Engineer: How does a nanobody grip a surface where acidic and basic side chains sit right beside hydrophobic ones? That is the problem at this largely helical site on the acyl carrier protein of Myxococcus.

The target sequence is: MTDEQIRGVVHQSIVRVLPRVRSNEIAGHLNLRELGADSVDRVEILTSILDSLRLQKTPLAKFADIRNIDALVAFLAGEVAGG

The starting nanobody is: QVQLQESGGGLVAAGGSLRLSCAASGNTSSIRSMGWYRQAPGKERELVASIANEFFIDYADSVKGRFTISRDNAKNTVYLAMASLKPEDTAVYYCAARVATGGGSYVPRGDYQTYWGQGTQVTVSS

The two are predicted to dock like this:
Amino acid sequence: MTDEQIRGVVHQSIVRVLPRVRSNEIAGHLNLRELGADSVDRVEILTSILDSLRLQKTPLAKFADIRNIDALVAFLAGEVAGG
Amino acid sequence: QVQLQESGGGLVAAGGSLRLSCAASGNTSSIRSMGWYRQAPGKERELVASIANEFFIDYADSVKGRFTISRDNAKNTVYLAMASLKPEDTAVYYCAARVATGGGSYVPRGDYQTYWGQGTQVTVSS
């Protein structure tokens, strides 16, 4: 998968959990908290992303230090390539 | 159904500490997060802290560094350790549990059901 395809999955998962957020508002420098995700929203978004990418075994703890959407996409690209 | 029982509220001098507890009972396996909200007279209920797990925690800016949320999954209990209390922290504190209502691997925000406790009064005297 390309980084652009992974970014699309990230955007879709955010919008599904946070329906008031539009895809064009998801700037790469923002984090999920800045997009309005509380703690459970962040778990749900990440779980949706991992399901869509067939990475369901990835521990959510690996995402605790990811600073923004760009870093999230980069991390996921590495996980997809390694699988 | 989830029932929530708060305890630990009371009257405390400014600068003091309190520890709130909230025990969940009923169908607790469906709980995705627990948290604390507060409502002062004439104000809207606001988030104080929430915890989905030890890595996914939120605090209101006004309480960061003074309050600590924790969860004991074995006891289905969430705690709020409150230190350096200020008169502005005076409010009714409500425990909340967010419970998934669907069967999917993720739940949109609109598909959670929130259960609330009855509230416990915290009063901080100046």

Analyst: It has to cover the nonpolar patches without burying unpaired charges. Every complex here is a computed model, and every outcome a prediction rather than a measurement. Numbering runs sequentially along each chain, not by an antibody scheme.

Engineer: Is complex formation favoured or disfavoured by R98H, in the binder's CDR3?

Analyst: Neither; predicted binding is about the same, so the parent sequence stays. Arg98 forms salt bridges with target Asp38 and Asp41 and rests against Val40, while histidine makes no steady contact. Those bridges seem dispensable here.

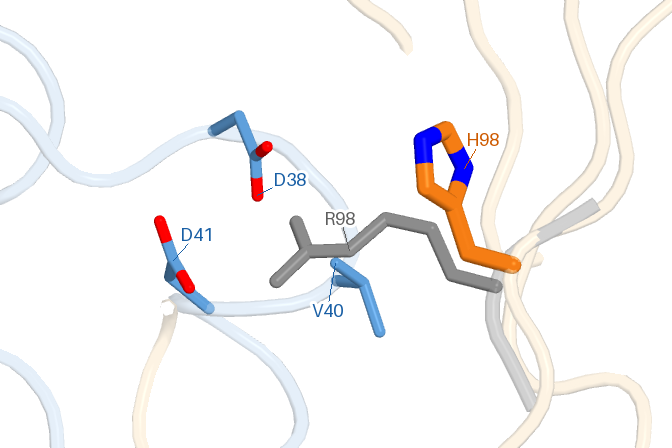
R98H, with the old side chain gray, the new one orange, and target Asp38, Val40 and Asp41 blue. The close-ups each come from a single predicted structure, whose polar contacts are dashed; some don't hold up in repeat predictions, and the text doesn't count them.

Engineer: Does F56L, in CDR2, improve recognition of the target?

Analyst: No, predicted recognition worsens. Phe56 lies against target Ser39, Arg42, Val43, Leu46 and Leu60, and the leucine variant cannot be placed reliably. Leucine is hydrophobic too, but may cover this patch less well than a ring.

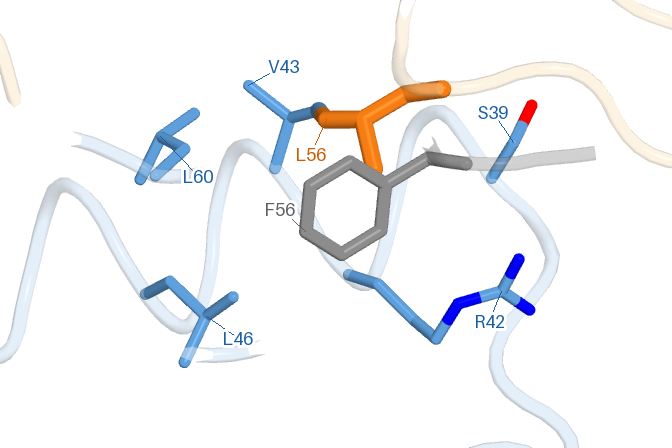
F56L beside target Ser39, Arg42, Val43, Leu46 and Leu60.

Engineer: Is binding preserved, improved or reduced following Y106W, in CDR3?

Analyst: Improved, in the prediction. Tyrosine touches only target Ser48, whereas tryptophan also reaches Arg16, Val17, Glu44 and Thr47. The larger ring probably helps by covering more helical surface. Trp106 joins the parent sequence.

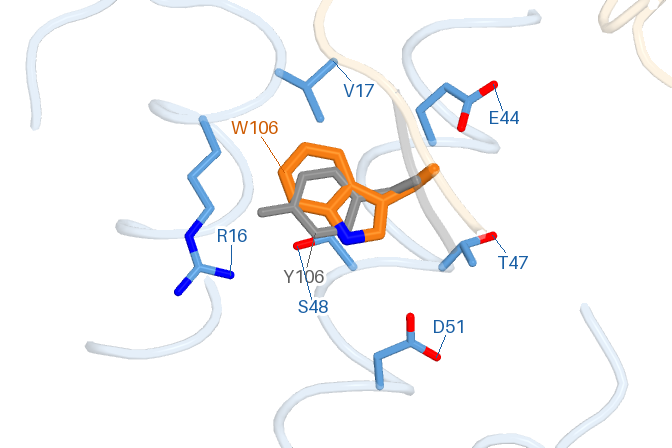
Y106W among target Arg16, Val17, Glu44, Thr47, Ser48 and Asp51.

Engineer: On that parent, does R98Y favour complex formation?

Analyst: It is computed to disfavour it. Arg98 now pairs with target Asp38 and touches Val40, and tyrosine leaves the pose uncertain. Since histidine gives up those contacts harmlessly in the starting design, their loss alone doesn't explain this.

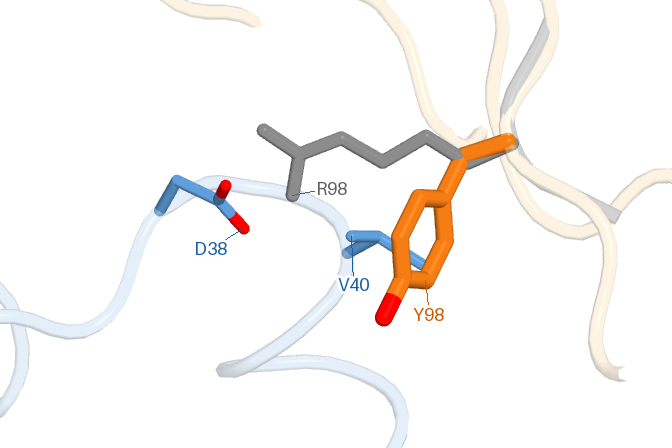
R98Y overlaid on the parent's pose, with target Asp38 and Val40.

Engineer: Does A52S, in CDR2, confer better recognition?

Analyst: No, modelled recognition is far worse. Ala52 nestles against target Ser39 and Val40, and the serine variant has no dependable placement. Its hydroxyl may be costly to bury where a methyl fits.

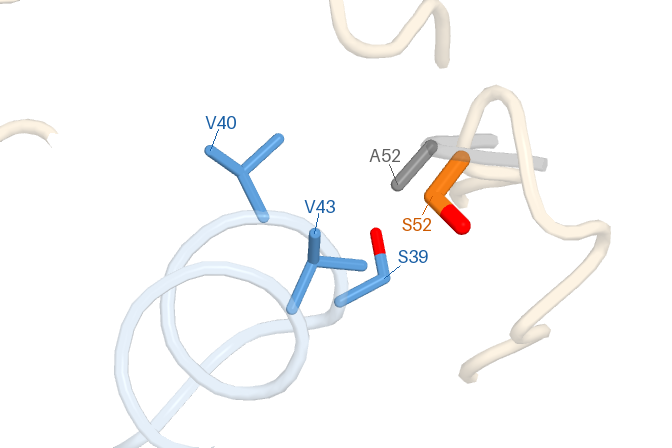
A52S near target Ser39, Val40 and Val43.

Engineer: What happens to binding after Y112K, in CDR3?

Analyst: It is predicted to fall sharply. Tyr112 lies on target Val40 and Glu44 and hydrogen-bonds to that glutamate. Lysine could in principle pair with the acid, yet no convincing complex emerges, suggesting that charge cannot replace the ring and hydroxyl.

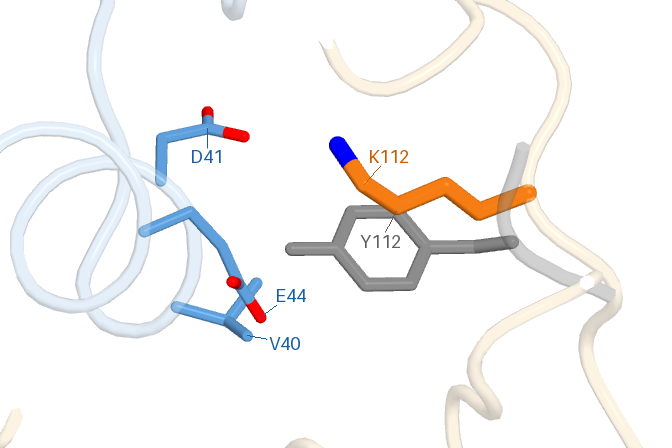
Y112K overlaid on the parent's pose, with target Val40, Asp41 and Glu44.

Engineer: Is complex formation favoured by F56H?

Analyst: Strongly disfavoured, by prediction, with no settled pose. In this parent, Phe56 covers target Arg42, Val43, Leu46 and Leu60. Histidine keeps a ring, but one probably too small and polar for that mostly greasy patch.

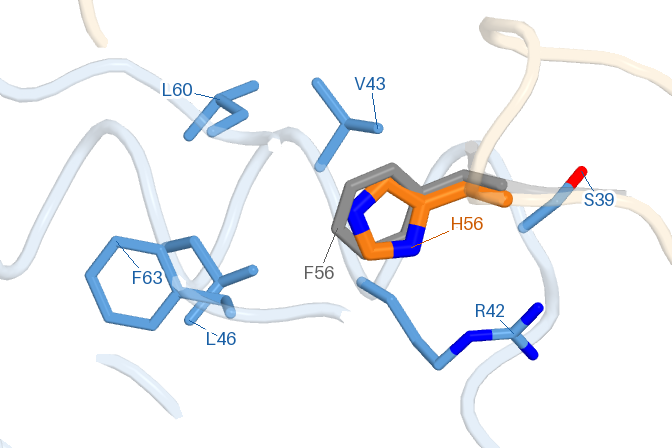
F56H beside target Arg42, Val43, Leu46, Leu60 and Phe63.

Engineer: Does P108Y, in CDR3, improve recognition?

Analyst: No, expected recognition is much poorer. Pro108 leans on target Val17, and the tyrosine variant's position is unclear. Proline restricts the backbone, so it may hold this loop in shape.

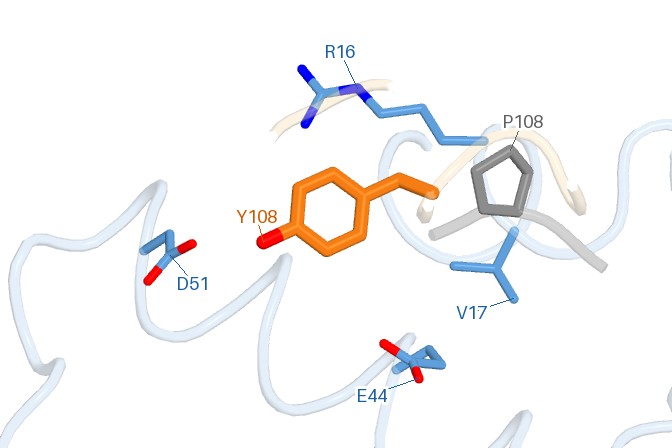
P108Y overlaid on the parent's pose, with target Arg16, Val17, Glu44 and Asp51.

Engineer: Is binding preserved, improved or reduced with P108T?

Analyst: Reduced in the model, though less than with tyrosine, and again without a trustworthy pose. Threonine's size may suit the space by target Val17 better, but neither replacement supplies proline's constraint.

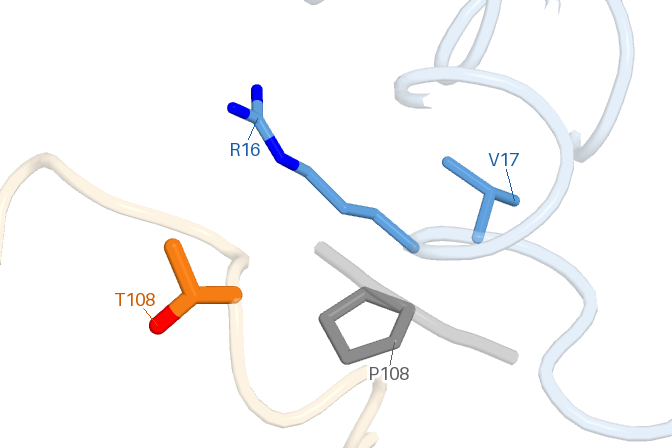
P108T overlaid on the parent's pose, with target Arg16 and Val17.

Engineer: Does D58E, in CDR2, favour or disfavour the complex?

Analyst: The prediction disfavours it heavily. Asp58 forms salt bridges with target Arg33 and Arg42, touches Ser39 and hydrogen-bonds to its backbone. Glutamate keeps the charge but yields no reliable arrangement, so the network probably depends on side-chain length.

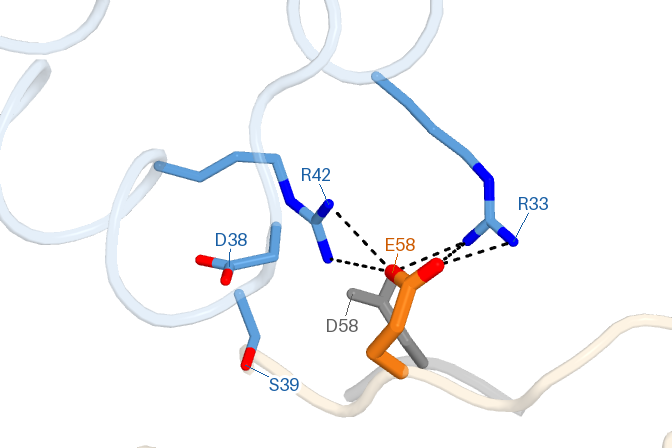
D58E among target Arg33, Asp38, Ser39 and Arg42.

Engineer: Is recognition improved by R98S?

Analyst: No, it is predicted to worsen, and the pose is doubtful. Serine is probably too short to match arginine's contacts with target Asp38 and Val40, but the contacts don't explain why histidine is tolerated.

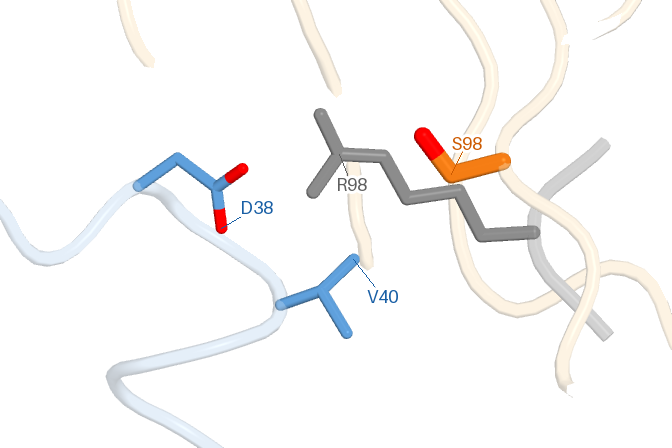
R98S near target Asp38 and Val40.

Engineer: How does binding fare following Y112D?

Analyst: Computed binding is greatly reduced, with no clear placement. Like lysine, aspartate removes the ring from target Val40, and it may also put a negative charge beside Glu44, where tyrosine makes a hydrogen bond.

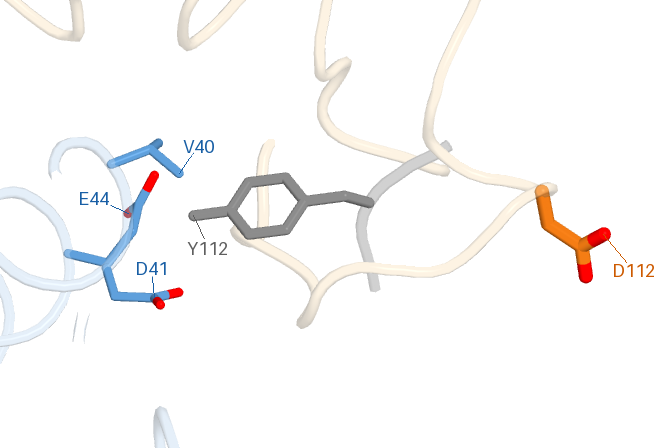
Y112D overlaid on the parent's pose, with target Val40, Asp41 and Glu44.

Engineer: Is complex formation favoured or disfavoured by S50G, in CDR2?

Analyst: Disfavoured in the prediction, which leaves the pose unresolved. Ser50 hydrogen-bonds to target Ser39. Glycine lacks the hydroxyl and loosens the backbone, and either could matter.

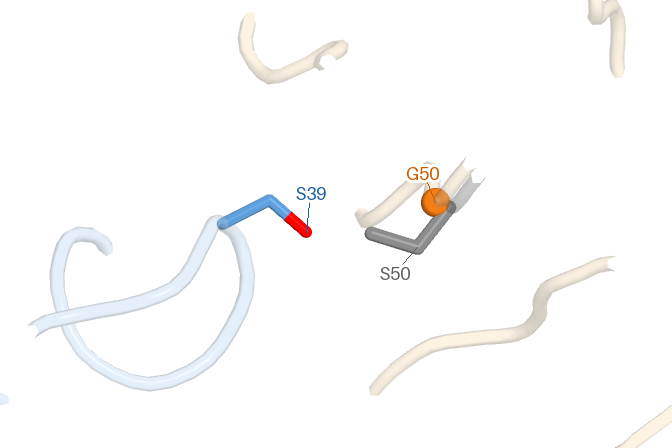
S50G overlaid on the parent's pose, with target Ser39.

Engineer: Does D58Y confer improved recognition?

Analyst: No, predicted recognition drops steeply, and no credible complex appears. Tyrosine cannot reproduce the salt bridges to target Arg33 and Arg42. Together with glutamate, this points to a need for both negative charge and short reach.

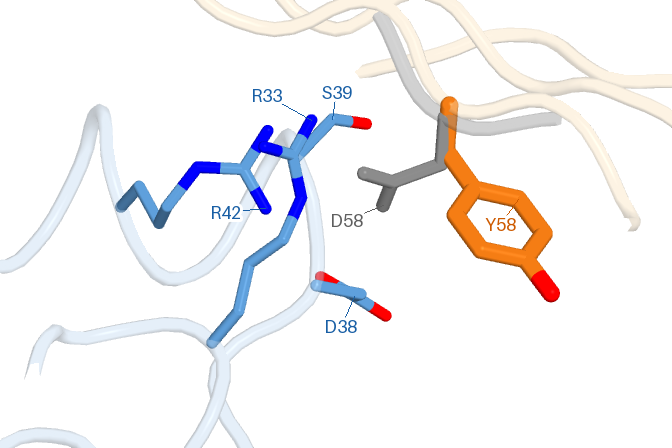
D58Y overlaid on the parent's pose, with target Arg33, Asp38, Ser39 and Arg42.

Engineer: Is binding preserved, improved or reduced after R32Y, in CDR1?

Analyst: Much reduced, by prediction. Binder Arg32 forms a salt bridge with target Glu44, and the tyrosine variant cannot be positioned with confidence. Losing that charge pair is the likely cost.

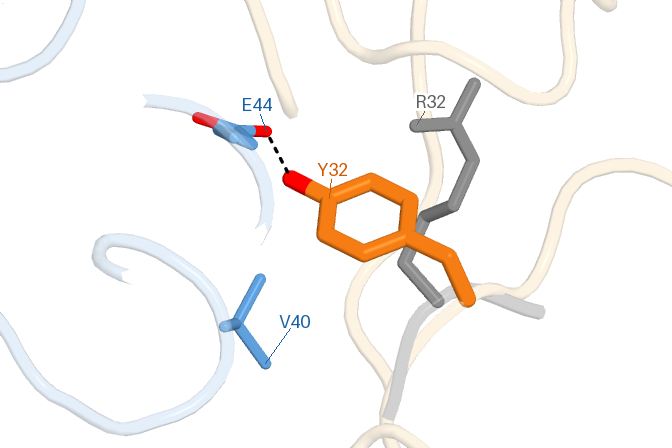
R32Y near target Val40 and Glu44.

Engineer: Does F56R favour complex formation?

Analyst: It is expected to disfavour it strongly, and its pose is uncertain. Arginine would bring charge to target Val43, Leu46 and Leu60, close to the positive Arg42. All the replacements suggest a preference for a large nonpolar ring.

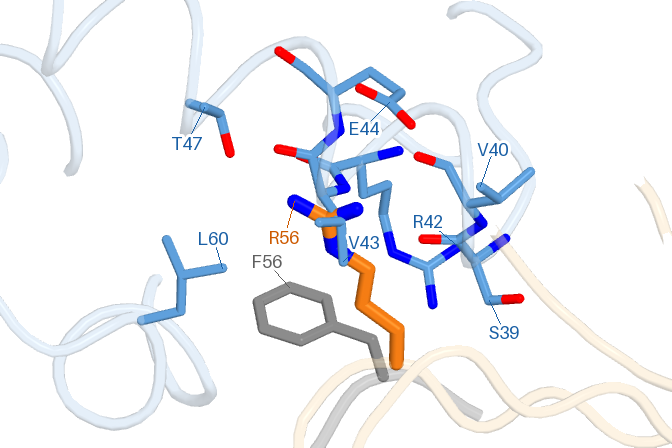
F56R overlaid on the parent's pose, with target residues including Arg42, Val43 and Leu60.

Engineer: Does V107P, in CDR3, improve recognition?

Analyst: No, it is far worse in the model, with no secure placement. Val107 hydrogen-bonds to target Glu44 through its own backbone. Proline has no amide hydrogen to donate, which probably breaks that link.

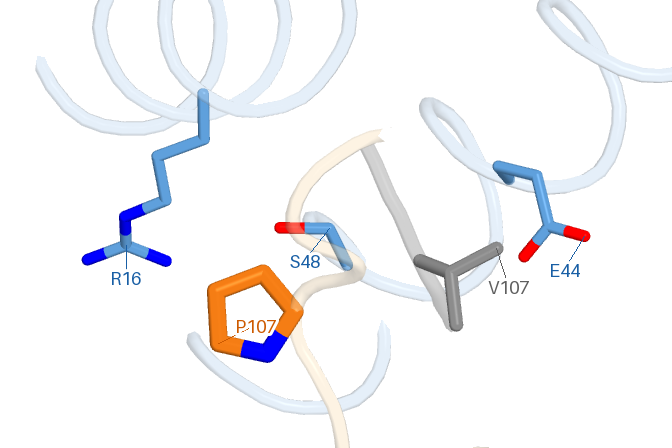
V107P overlaid on the parent's pose, with target Arg16, Glu44 and Ser48.

Engineer: What becomes of binding following R109K, in CDR3?

Analyst: It is predicted to improve. Lysine keeps arginine's backbone hydrogen bond to target Val17, contact with Leu18 and salt bridge to Asp41. It loses a hydrogen bond to the Gly36 backbone, but settles against Asp41 and adds a bridge to Asp38.

Elsewhere, binder Arg98 leaves target Val40, and binder Asp58 comes near the like-charged target Asp38. The added charge pairing plausibly outweighs these costs. Lys109 is carried forward.

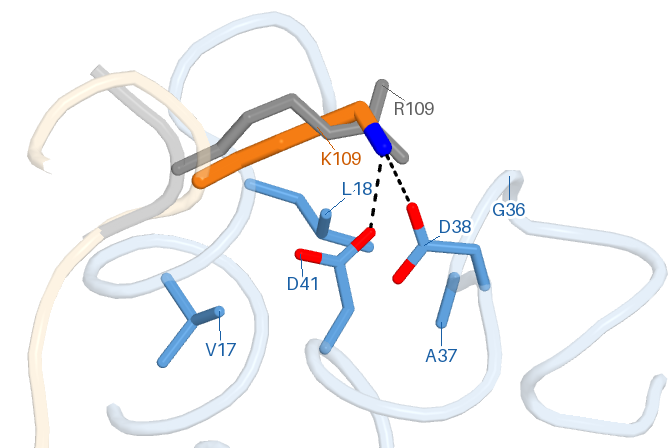
R109K among target Val17, Leu18, Gly36, Asp38 and Asp41.

Engineer: Is complex formation favoured or disfavoured by N53D, in CDR2?

Analyst: Favoured in the prediction, and the mutation is kept. Asparagine and aspartate alike only graze target Val43, so direct contacts don't explain it. Binder Arg98 regains its contact with target Val40, which might reflect an indirect adjustment.

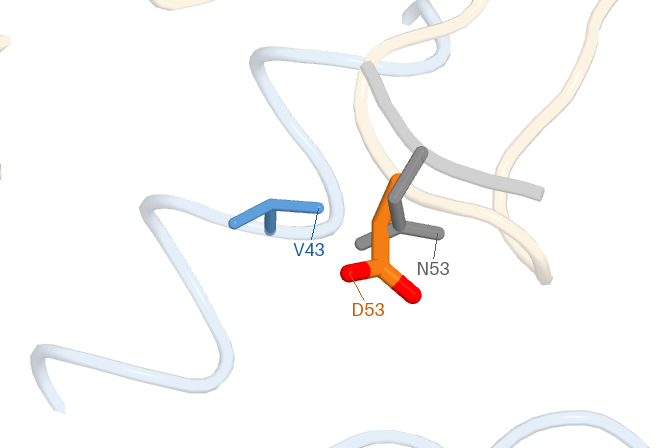
N53D near target Val43.

Engineer: Which design is best overall?

Analyst: The one combining Y106W, R109K and N53D. Its predicted binding is far better than the starting design's, with moderate confidence in the modelled interface.

Its sequence is: QVQLQESGGGLVAAGGSLRLSCAASGNTSSIRSMGWYRQAPGKERELVASIADEFFIDYADSVKGRFTISRDNAKNTVYLAMASLKPEDTAVYYCAARVATGGGSWVPKGDYQTYWGQGTQVTVSS

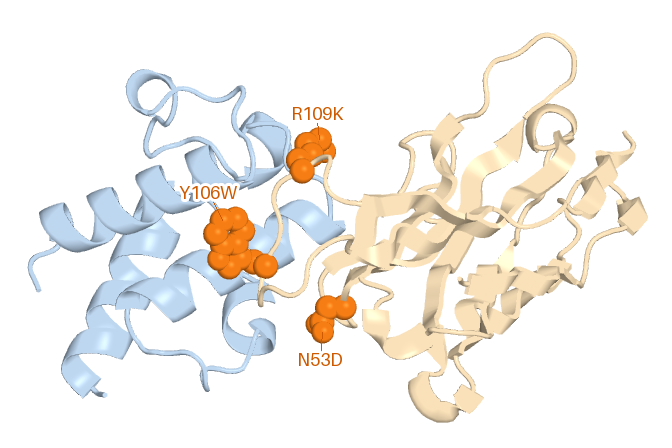
The whole complex, with the target pale blue, the binder pale orange, and binder Asp53, Trp106 and Lys109 as orange spheres.

Engineer: So what does this target want from a binder?

Analyst: The predictions favour aromatic cover: binder Phe56 on the target patch around Val43, Leu46 and Leu60, binder Trp106 reaching from target Val17 to Ser48, and binder Tyr112 on target Val40 while hydrogen-bonding to Glu44.

They also favour precisely placed charges: binder Arg32 against target Glu44, the binder's short Asp58 against target Arg33 and Arg42, and binder Lys109 against target Asp38 and Asp41. Around these, the binder does best keeping Ser50's hydroxyl, Ala52's methyl, Val107's backbone amide and Pro108's rigidity. Its Asp53 helps, and position 98 accepts arginine or, in the starting design, histidine, both for unclear reasons.

They argue against polar or charged replacements for binder Phe56 and Tyr112, tyrosine or serine at 98, and proline at 107. Even mild-looking mutations such as F56L, A52S and D58E weaken predicted binding, so a side chain's exact shape seems to matter alongside its chemical class.